A phenylalanine, set on a helix beside a glycine- and lysine-rich loop, marked the binding site on the target, a CoA-binding domain-containing protein from unclassified candidate division Zixibacteria. All structures were computed, and every statement about binding came from prediction rather than measurement.

Target sequence: MKDAVKKFVQSKTIAFYGASPGGKKFGNAVYKTLRKNDYNLIPVHPTADTIEGDKAYSNPESLPVKPEAAFICMKPDKAETVIDQLAEGGIKRIWFQQGADFANAIKKAEAAGIETVSGKCILMYAEPVTGLHAFHRWLWKLLGKY

Starting binder, 67 residues: SEEARQRILRELRRQKEISDRIFNELQAIYLEMPEDDPGAGPLARLLMAVVEFSQILDFLYEVVAHL

Backbone model:
């Protein structure tokens, strides 16, 4: 599990499922935060042309780059429906965002040889989580002590 | 004292566990909401605030653990 988390957050190009074109979903907040941390996010959405100002794609086969990592922040039944396309697209690692029971999707992904992370919020582990200093300065700014 | 430090570490772990439960319960409510529910936006912001609080708890734990 630790190795899976580390491998995932070291993957700087991520297929991102769960952000909406309206920008109001929790997935959009995660998207924007990861982008600020220099992740190259490729949003996947069935119908949207753009998400958060980035070009969106309807499936992983149409992506301009073939990432090895996918992040899923959507309902478990929807997550289950995208596993086959992720496996066919060469995805090696999937992060299922904390807060939902992805047991069926996880079982399907692992049967396809995909390494999974679940039950954890990606924002707690994503780079830059380097050095206490960077996080410390963020906290000091939040508390008004900087 | 070492005793006080260990008490603080135990409390921080307890608060983190509570924060995780709160996140999970709020997320479950959020996932069942229609997209046009007027509460969906505010709840998404609340979820993010809980994440930020959890980050603070992790930081405090690390500081106290290394005093």
């Amino acid at each position: 599990m630790k190795d899976a988390v580390k491998k995932f957050v070291q993957s700087k190009t991520i297929a991102f499922y769960g952000a909406s074109p309206g920008g109001k979903k929790f997935g959009n907040a995660v998207y924007k935060t990861l982008r600020k941390n220099d992740y190259n996010l490729i949003p996947v959405h069935p119908t949207a042309d753009t998400i958060e100002g980035d070009k969106a794609y309807s499936n992983p086969e149409s992506l301009p780059v073939k990432p090895e990592a996918a992040f899923i922040c959507m309902k478990p039944d929807k997550a289950e429906t995208v596993i086959d396309q992720l496996a066919e697209g060469g995805i090696k690692r999937i992060w299922f965002q904390q807060g939902a029971d992805f047991a069926n999707a996880i079982k399907k992904a692992e049967a396809a040889g995909i390494e999974t992370v679940s039950g954890k919020c990606i924002l707690m582990y994503a780079e830059p989580v380097t050095g206490l200093h960077a996080f410390h300065r963020w906290l000091w700014k939040l508390l008004g002590k900087y | 004292s070492e005793e006080a430090r260990q008490r603080i570490l135990r409390e921080l772990r307890r608060q983190k566990e509570i924060s995780d439960r709160i996140f999970n319960e709020l997320q479950a409510i959020y996932l069942e909401m229609p997209e046009d529910d007027p509460g969906a936006g505010p709840l998404a912001r609340l979820l993010m605030a809980v994440v930020e609080f959890s980050q603070i708890l992790d930081f405090l734990y690390e500081v106290v653990a290394h005093l």

The minibinder initially surrounded this residue, target Phe26, with Phe23 and Tyr30 from its first helix and Ala44, Leu47 and Met48 from its second. Farther along the second helix, Val51, Ser54 and Gln55 lay against the target's Cys121–Met124 segment. All substitutions were made in the binder, each variant being built on and compared with the best design so far.

## Variant 1

Arg13Glu gave a predicted gain and was kept. Neither side chain at this first-helix position made steady contact with the target. The charge reversal may have suited the lysine-rich target at a distance.

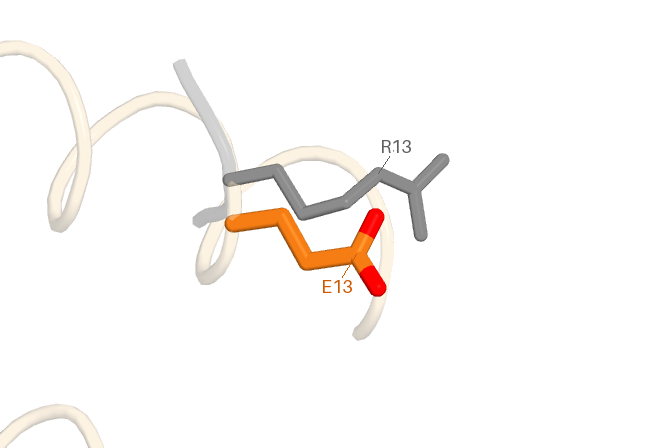
Arg13Glu, with no target residue near enough to draw; close-ups show old side chains in gray, new ones in orange and target residues in blue. Only one of the repeated predictions is pictured each time, with dashes for its possible hydrogen bonds; the text goes by what most predictions agree on, which may be fewer bonds.

## Variant 2

Gln27Ala increased predicted affinity and was carried forward. Both residues packed against target Gly99 from the first helix, suggesting that a small, helix-favoring side chain sufficed beside this loop.

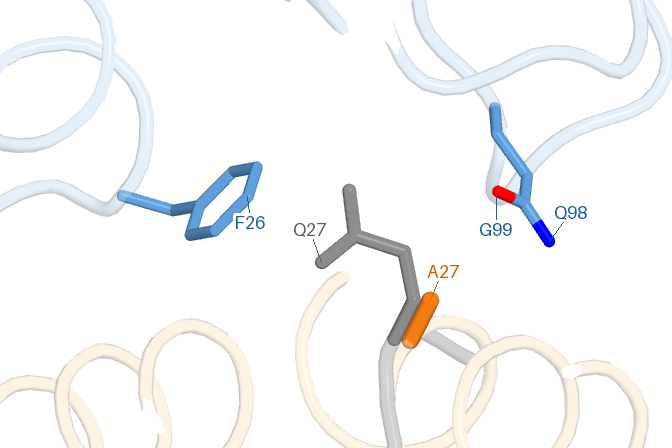
Gln27Ala with target Phe26, Gln98 and Gly99.

## Variant 3

Phe23Met/Asn24Ser ranked far worse, with no reliable pose. Binder Phe23 had packed against target Phe26 and Gln98, and its neighbor Asn24 had hydrogen-bonded to that glutamine. Either change could have been responsible.

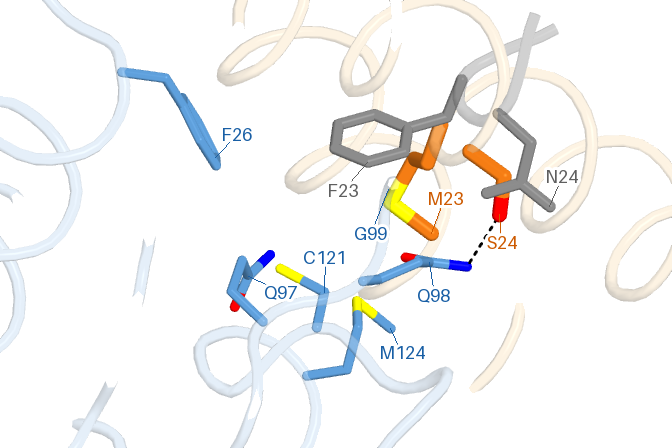
Phe23Met/Asn24Ser with target residues including Phe26, Gln98 and Cys121.

## Variant 4

Gln55Tyr produced a large predicted loss. Tyrosine still packed against target Met124 but lacked the glutamine's hydrogen bond to the backbone of target Leu123. A rigid ring probably fitted this second-helix position less well than a flexible amide.

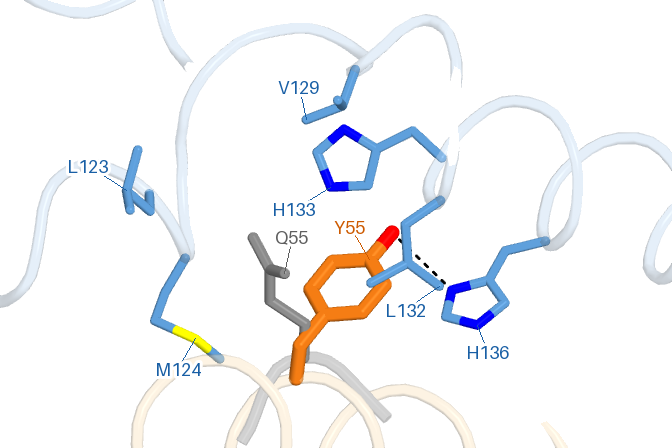
Gln55Tyr with target residues including Leu123, Met124 and Leu132.

## Variant 5

With Phe23Ser, predicted affinity fell sharply and the binder could not be placed confidently. Serine was presumably too small and polar to replace the ring against target Phe26 and Gln98. Here the loss was traceable to position 23 alone.

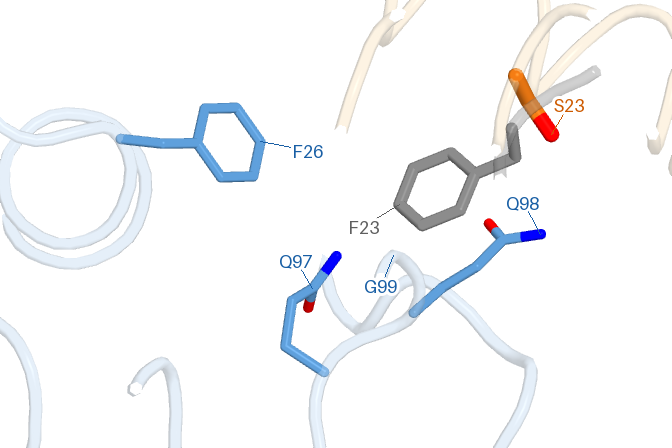
Phe23Ser with target Phe26, Gln97, Gln98 and Gly99.

## Variant 6

Glu35Met/Val51Leu/Phe59Tyr ranked much worse and yielded no dependable complex. Binder Val51 had nestled against target Phe26, Cys121 and Leu123, whereas loop residue Glu35 only grazed target Lys25 and Phe59 had no steady partner. Crowding by leucine was a plausible but untested cause.

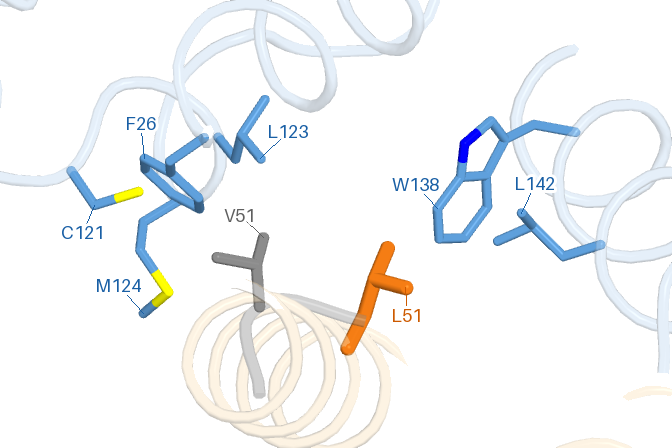
Val51Leu with target residues including Phe26, Cys121 and Leu123.

## Variant 7

Phe23Gly/Ala44Lys/Gln55His brought a large predicted loss and an uncertain pose. It removed the ring beside target Phe26, put a long, charged side chain where alanine had touched that residue, and replaced the amide bonded to target Leu123. Given variant 5, losing the ring may have been enough.

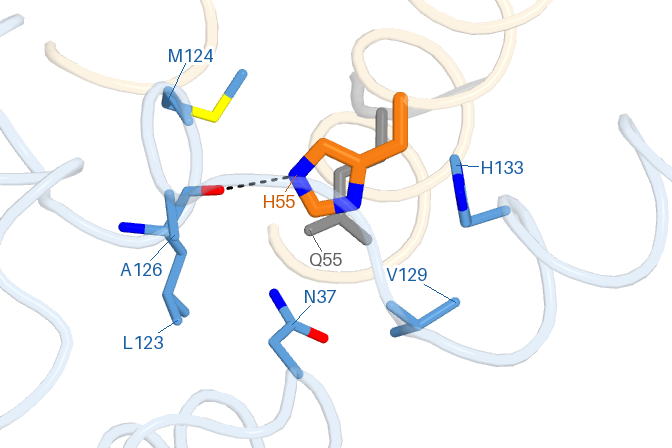
Gln55His with target residues including Leu123, Met124 and His133.

## Variant 8

Ala27Ile/Leu47Ile decreased predicted affinity. Both isoleucines touched target Phe26, Ile27 also kept the target Gly99 contact, and binder Tyr30 reached target Lys25. However, binder Leu31 lost its backbone hydrogen bond to target Lys75, and binder Val51 left target Cys121. The branched side chains may have shifted the helices.

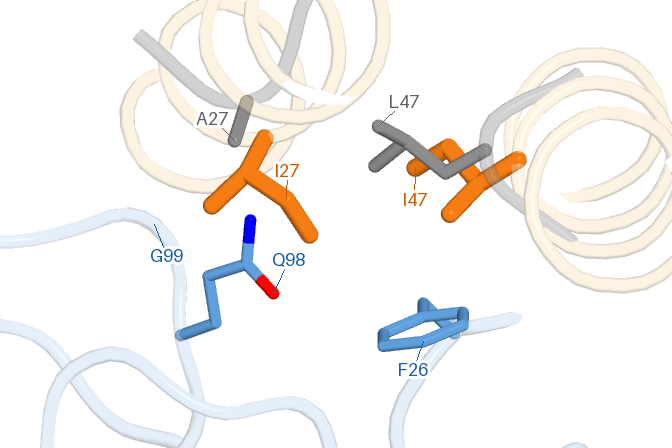
Ala27Ile/Leu47Ile with target Phe26, Gln98 and Gly99.

## Variant 9

Asp58Ser left predicted affinity essentially unchanged and was not kept. Aspartate had packed against target Met124 from the second helix; serine only brushed it, and binder Gln55 stopped packing there. These contacts apparently contributed little.

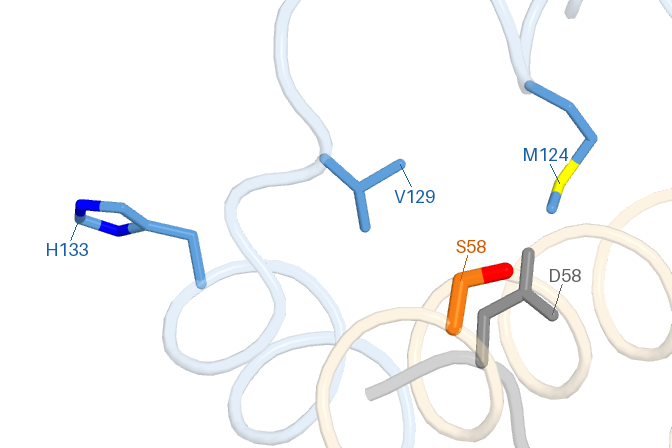
Asp58Ser with target Met124, Val129 and His133.

## Variant 10

Leu31Ile/Glu52Arg ranked better and became the best design so far. Binder Ile31 packed against target Lys75, replacing the earlier backbone hydrogen bond. On the second helix, Glu52 had lacked a steady partner, but Arg52 formed a salt bridge with target Glu127, which also gained a hydrogen bond from binder Gln55. Complementary charge was a likely contributor, although neither substitution was tested alone.

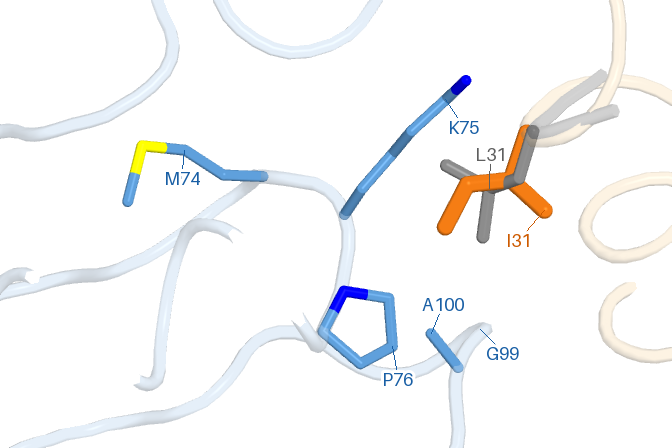
Leu31Ile with target residues including Met74, Lys75 and Pro76.

## Variant 11

For Asn24Ser/Pro42Ala/Ile56Arg, the predicted loss was large. Serine preserved the hydrogen bond to target Gln98, and positions 42 and 56 had no steady contacts before or after. Yet binder Arg52 and Gln55 lost target Glu127, and binder Asp58 lost target Met124, suggesting an indirect disturbance of the second helix.

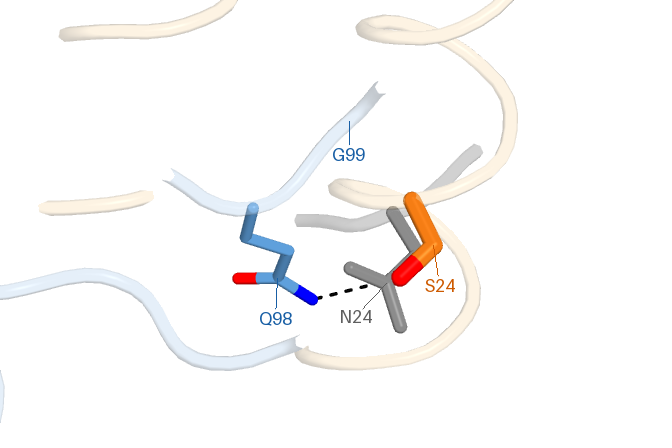
Asn24Ser with target Gln98 and Gly99.

## Variant 12

Ile29Arg ranked about the same and was set aside. Neither residue at this first-helix position engaged the target steadily, and new packing between binder Ile56 and target Phe135 brought no evident benefit.

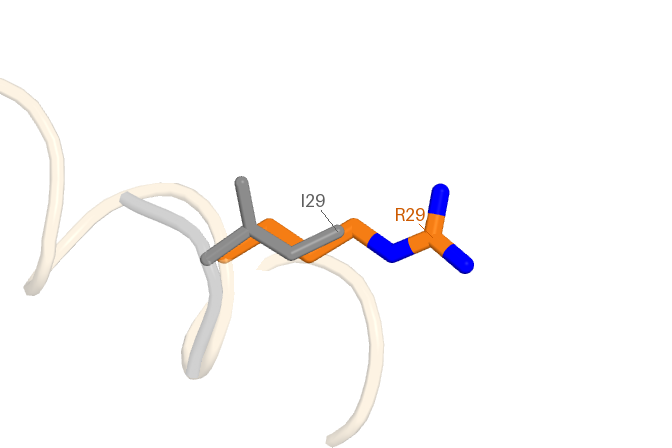
Ile29Arg, with no target residue close enough to be shown.

## Variant 13

Ala27Gly/Ala44Gln/Phe59Val lowered predicted affinity greatly, leaving no credible pose. The original residues had touched target Gly99, Phe26 and Phe135, respectively. Glycine could have loosened the first helix, glutamine crowded target Phe26, or valine given up useful packing.

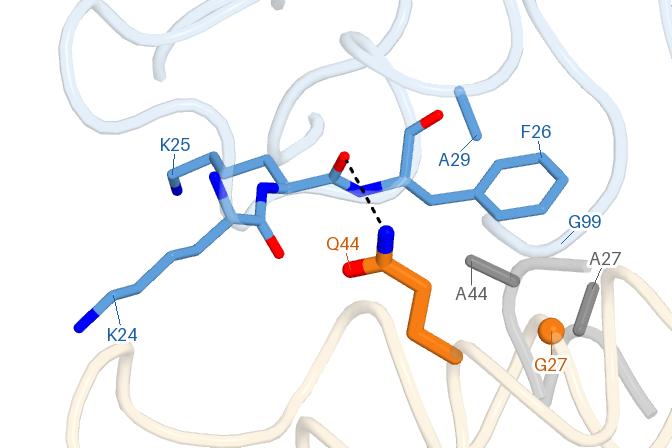
Ala27Gly and Ala44Gln with target residues including Lys25, Phe26 and Gly99.

## Variant 14

Glu32Ala/Leu47Ile ranked far worse, without a confident placement. Binder Glu32, at the end of the first helix, had no steady contact, while Leu47 had packed against target Phe26. Isoleucine branches nearer the backbone and may have altered that fit.

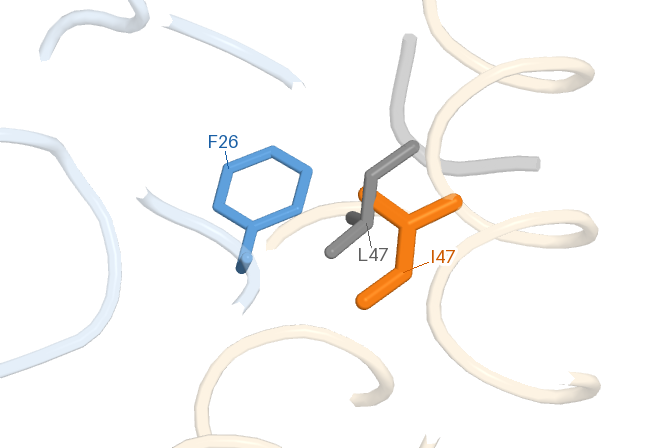
Leu47Ile with target Phe26.

## Variant 15

Tyr30Asp caused a steep predicted loss, and the pose became unreliable. Tyrosine had both packed against target Phe26 and hydrogen-bonded to its backbone. In this background, a short carboxylate apparently could not stand in for it.

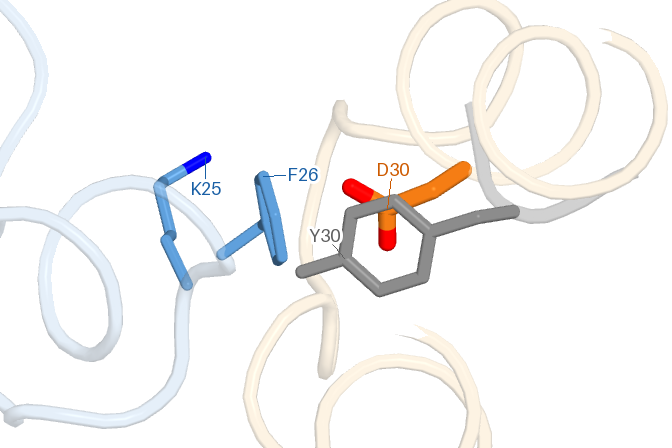
Tyr30Asp with target Lys25 and Phe26.

## Variant 16

Under Gln15Leu/Asn24Ser, predicted affinity decreased sharply. Position 15 remained without a steady partner, and serine again bonded to target Gln98. Nevertheless, binder Val51 lost target Cys121, and binder Arg52 and Gln55 lost target Glu127. Every variant containing Asn24Ser had ranked far worse, casting suspicion on it without isolating it.

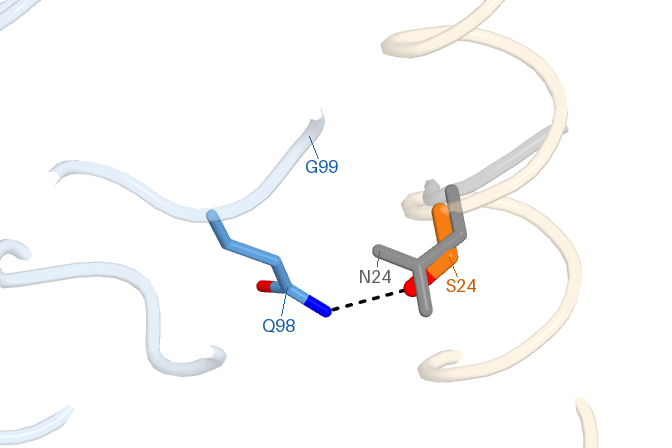
Asn24Ser beside target Gln98 and Gly99.

## Variant 17

Tyr30Asp/Glu32Ala/Leu47Ile gave a predicted gain and was adopted. Binder Asp30 retained the packing and backbone contact with target Phe26 and added a hydrogen bond from its own backbone to target Lys25. Binder Ile47 packed against target Phe26, as leucine had, and Ala32 grazed target Lys75.

Elsewhere, binder Met33, Glu35 and Phe23 gained contacts with target Lys25, Ser20 and Cys121, respectively, while binder Ala27, Met48 and Val51 lost those with target Gly99, Phe26 and Cys121. The same substitutions had given large predicted losses when divided between variants 14 and 15. Together they seemed to permit a reseating against the target's glycine-rich loop.

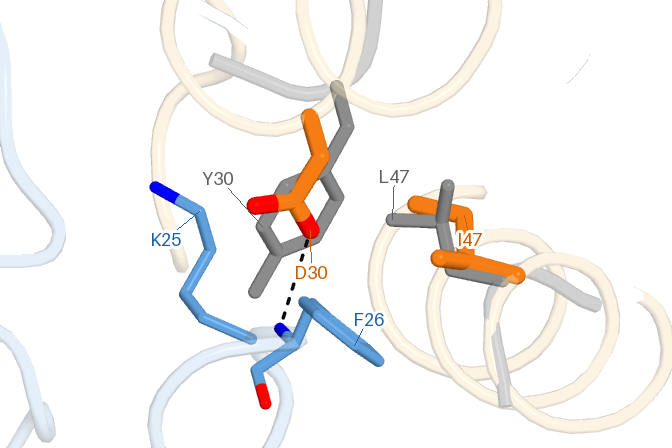
Tyr30Asp and Leu47Ile with target Lys25 and Phe26, the old binder overlaid on the new pose.

## Variant 18

Ala32Leu/Ala44Gly/Gln55Tyr ranked much worse. Binder Leu32 packed more fully against target Lys75, but Gly44 only skimmed target Phe26, where alanine had packed against both it and Lys25. Binder Tyr55 kept the contacts with target Leu123 and Met124 and reached Leu132, yet both it and binder Arg52 lost target Glu127. New binder contacts, including Ala40 with target Lys24 and Glu62 with target Trp140, evidently did not compensate.

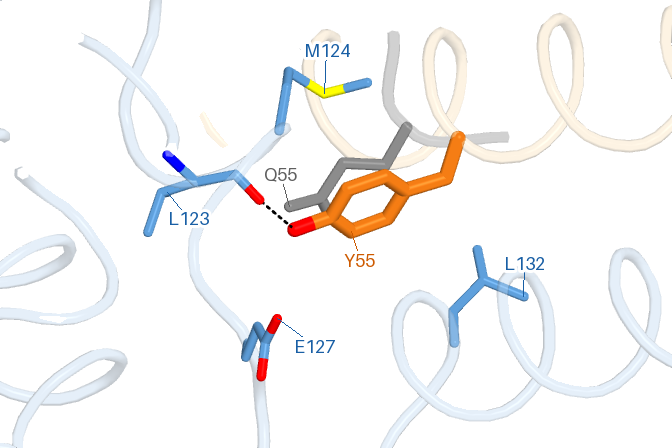
Gln55Tyr with target Leu123, Met124, Glu127 and Leu132.

## Final design and target preferences

Variant 17 was the best design overall, carrying Arg13Glu/Gln27Ala/Tyr30Asp/Leu31Ile/Glu32Ala/Leu47Ile/Glu52Arg. It ranked far better than the starting binder, and its interface was predicted with confidence.

Final sequence: SEEARQRILRELERQKEISDRIFNELAAIDIAMPEDDPGAGPLARLIMAVVRFSQILDFLYEVVAHL

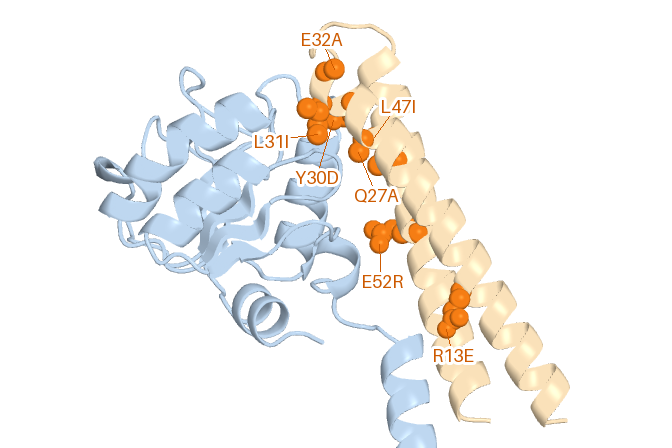
The final complex, with the target in pale blue, the binder in pale orange and side chains differing from the start as orange spheres.

The predictions favored a close hydrophobic enclosure of target Phe26 and Leu123, supplied by the binder's aromatic Phe23, small Ala44 and aliphatic Ile47, Met48 and Val51. Polar contacts bordered it: binder Asp20 and Asn24 with target Gln98, binder Asp30, Met33 and Glu35 with the target's Ser20–Lys25 loop, and binder Arg52 and Gln55 with target Glu127, the glutamine also bonding to the target Leu123 backbone. Alanine was preferred to glutamine at binder position 27, and glutamate to arginine at 13.

The predictions disfavored serine at binder position 23, tyrosine at 55, and Tyr30Asp without its companion substitutions. Serine at 24 and larger or smaller residues at 44 also appeared unfavorable, though only in combinations. Overall, they favored keeping the enclosure of target Phe26 and the bonds to target Glu127 over adding contacts at the margins.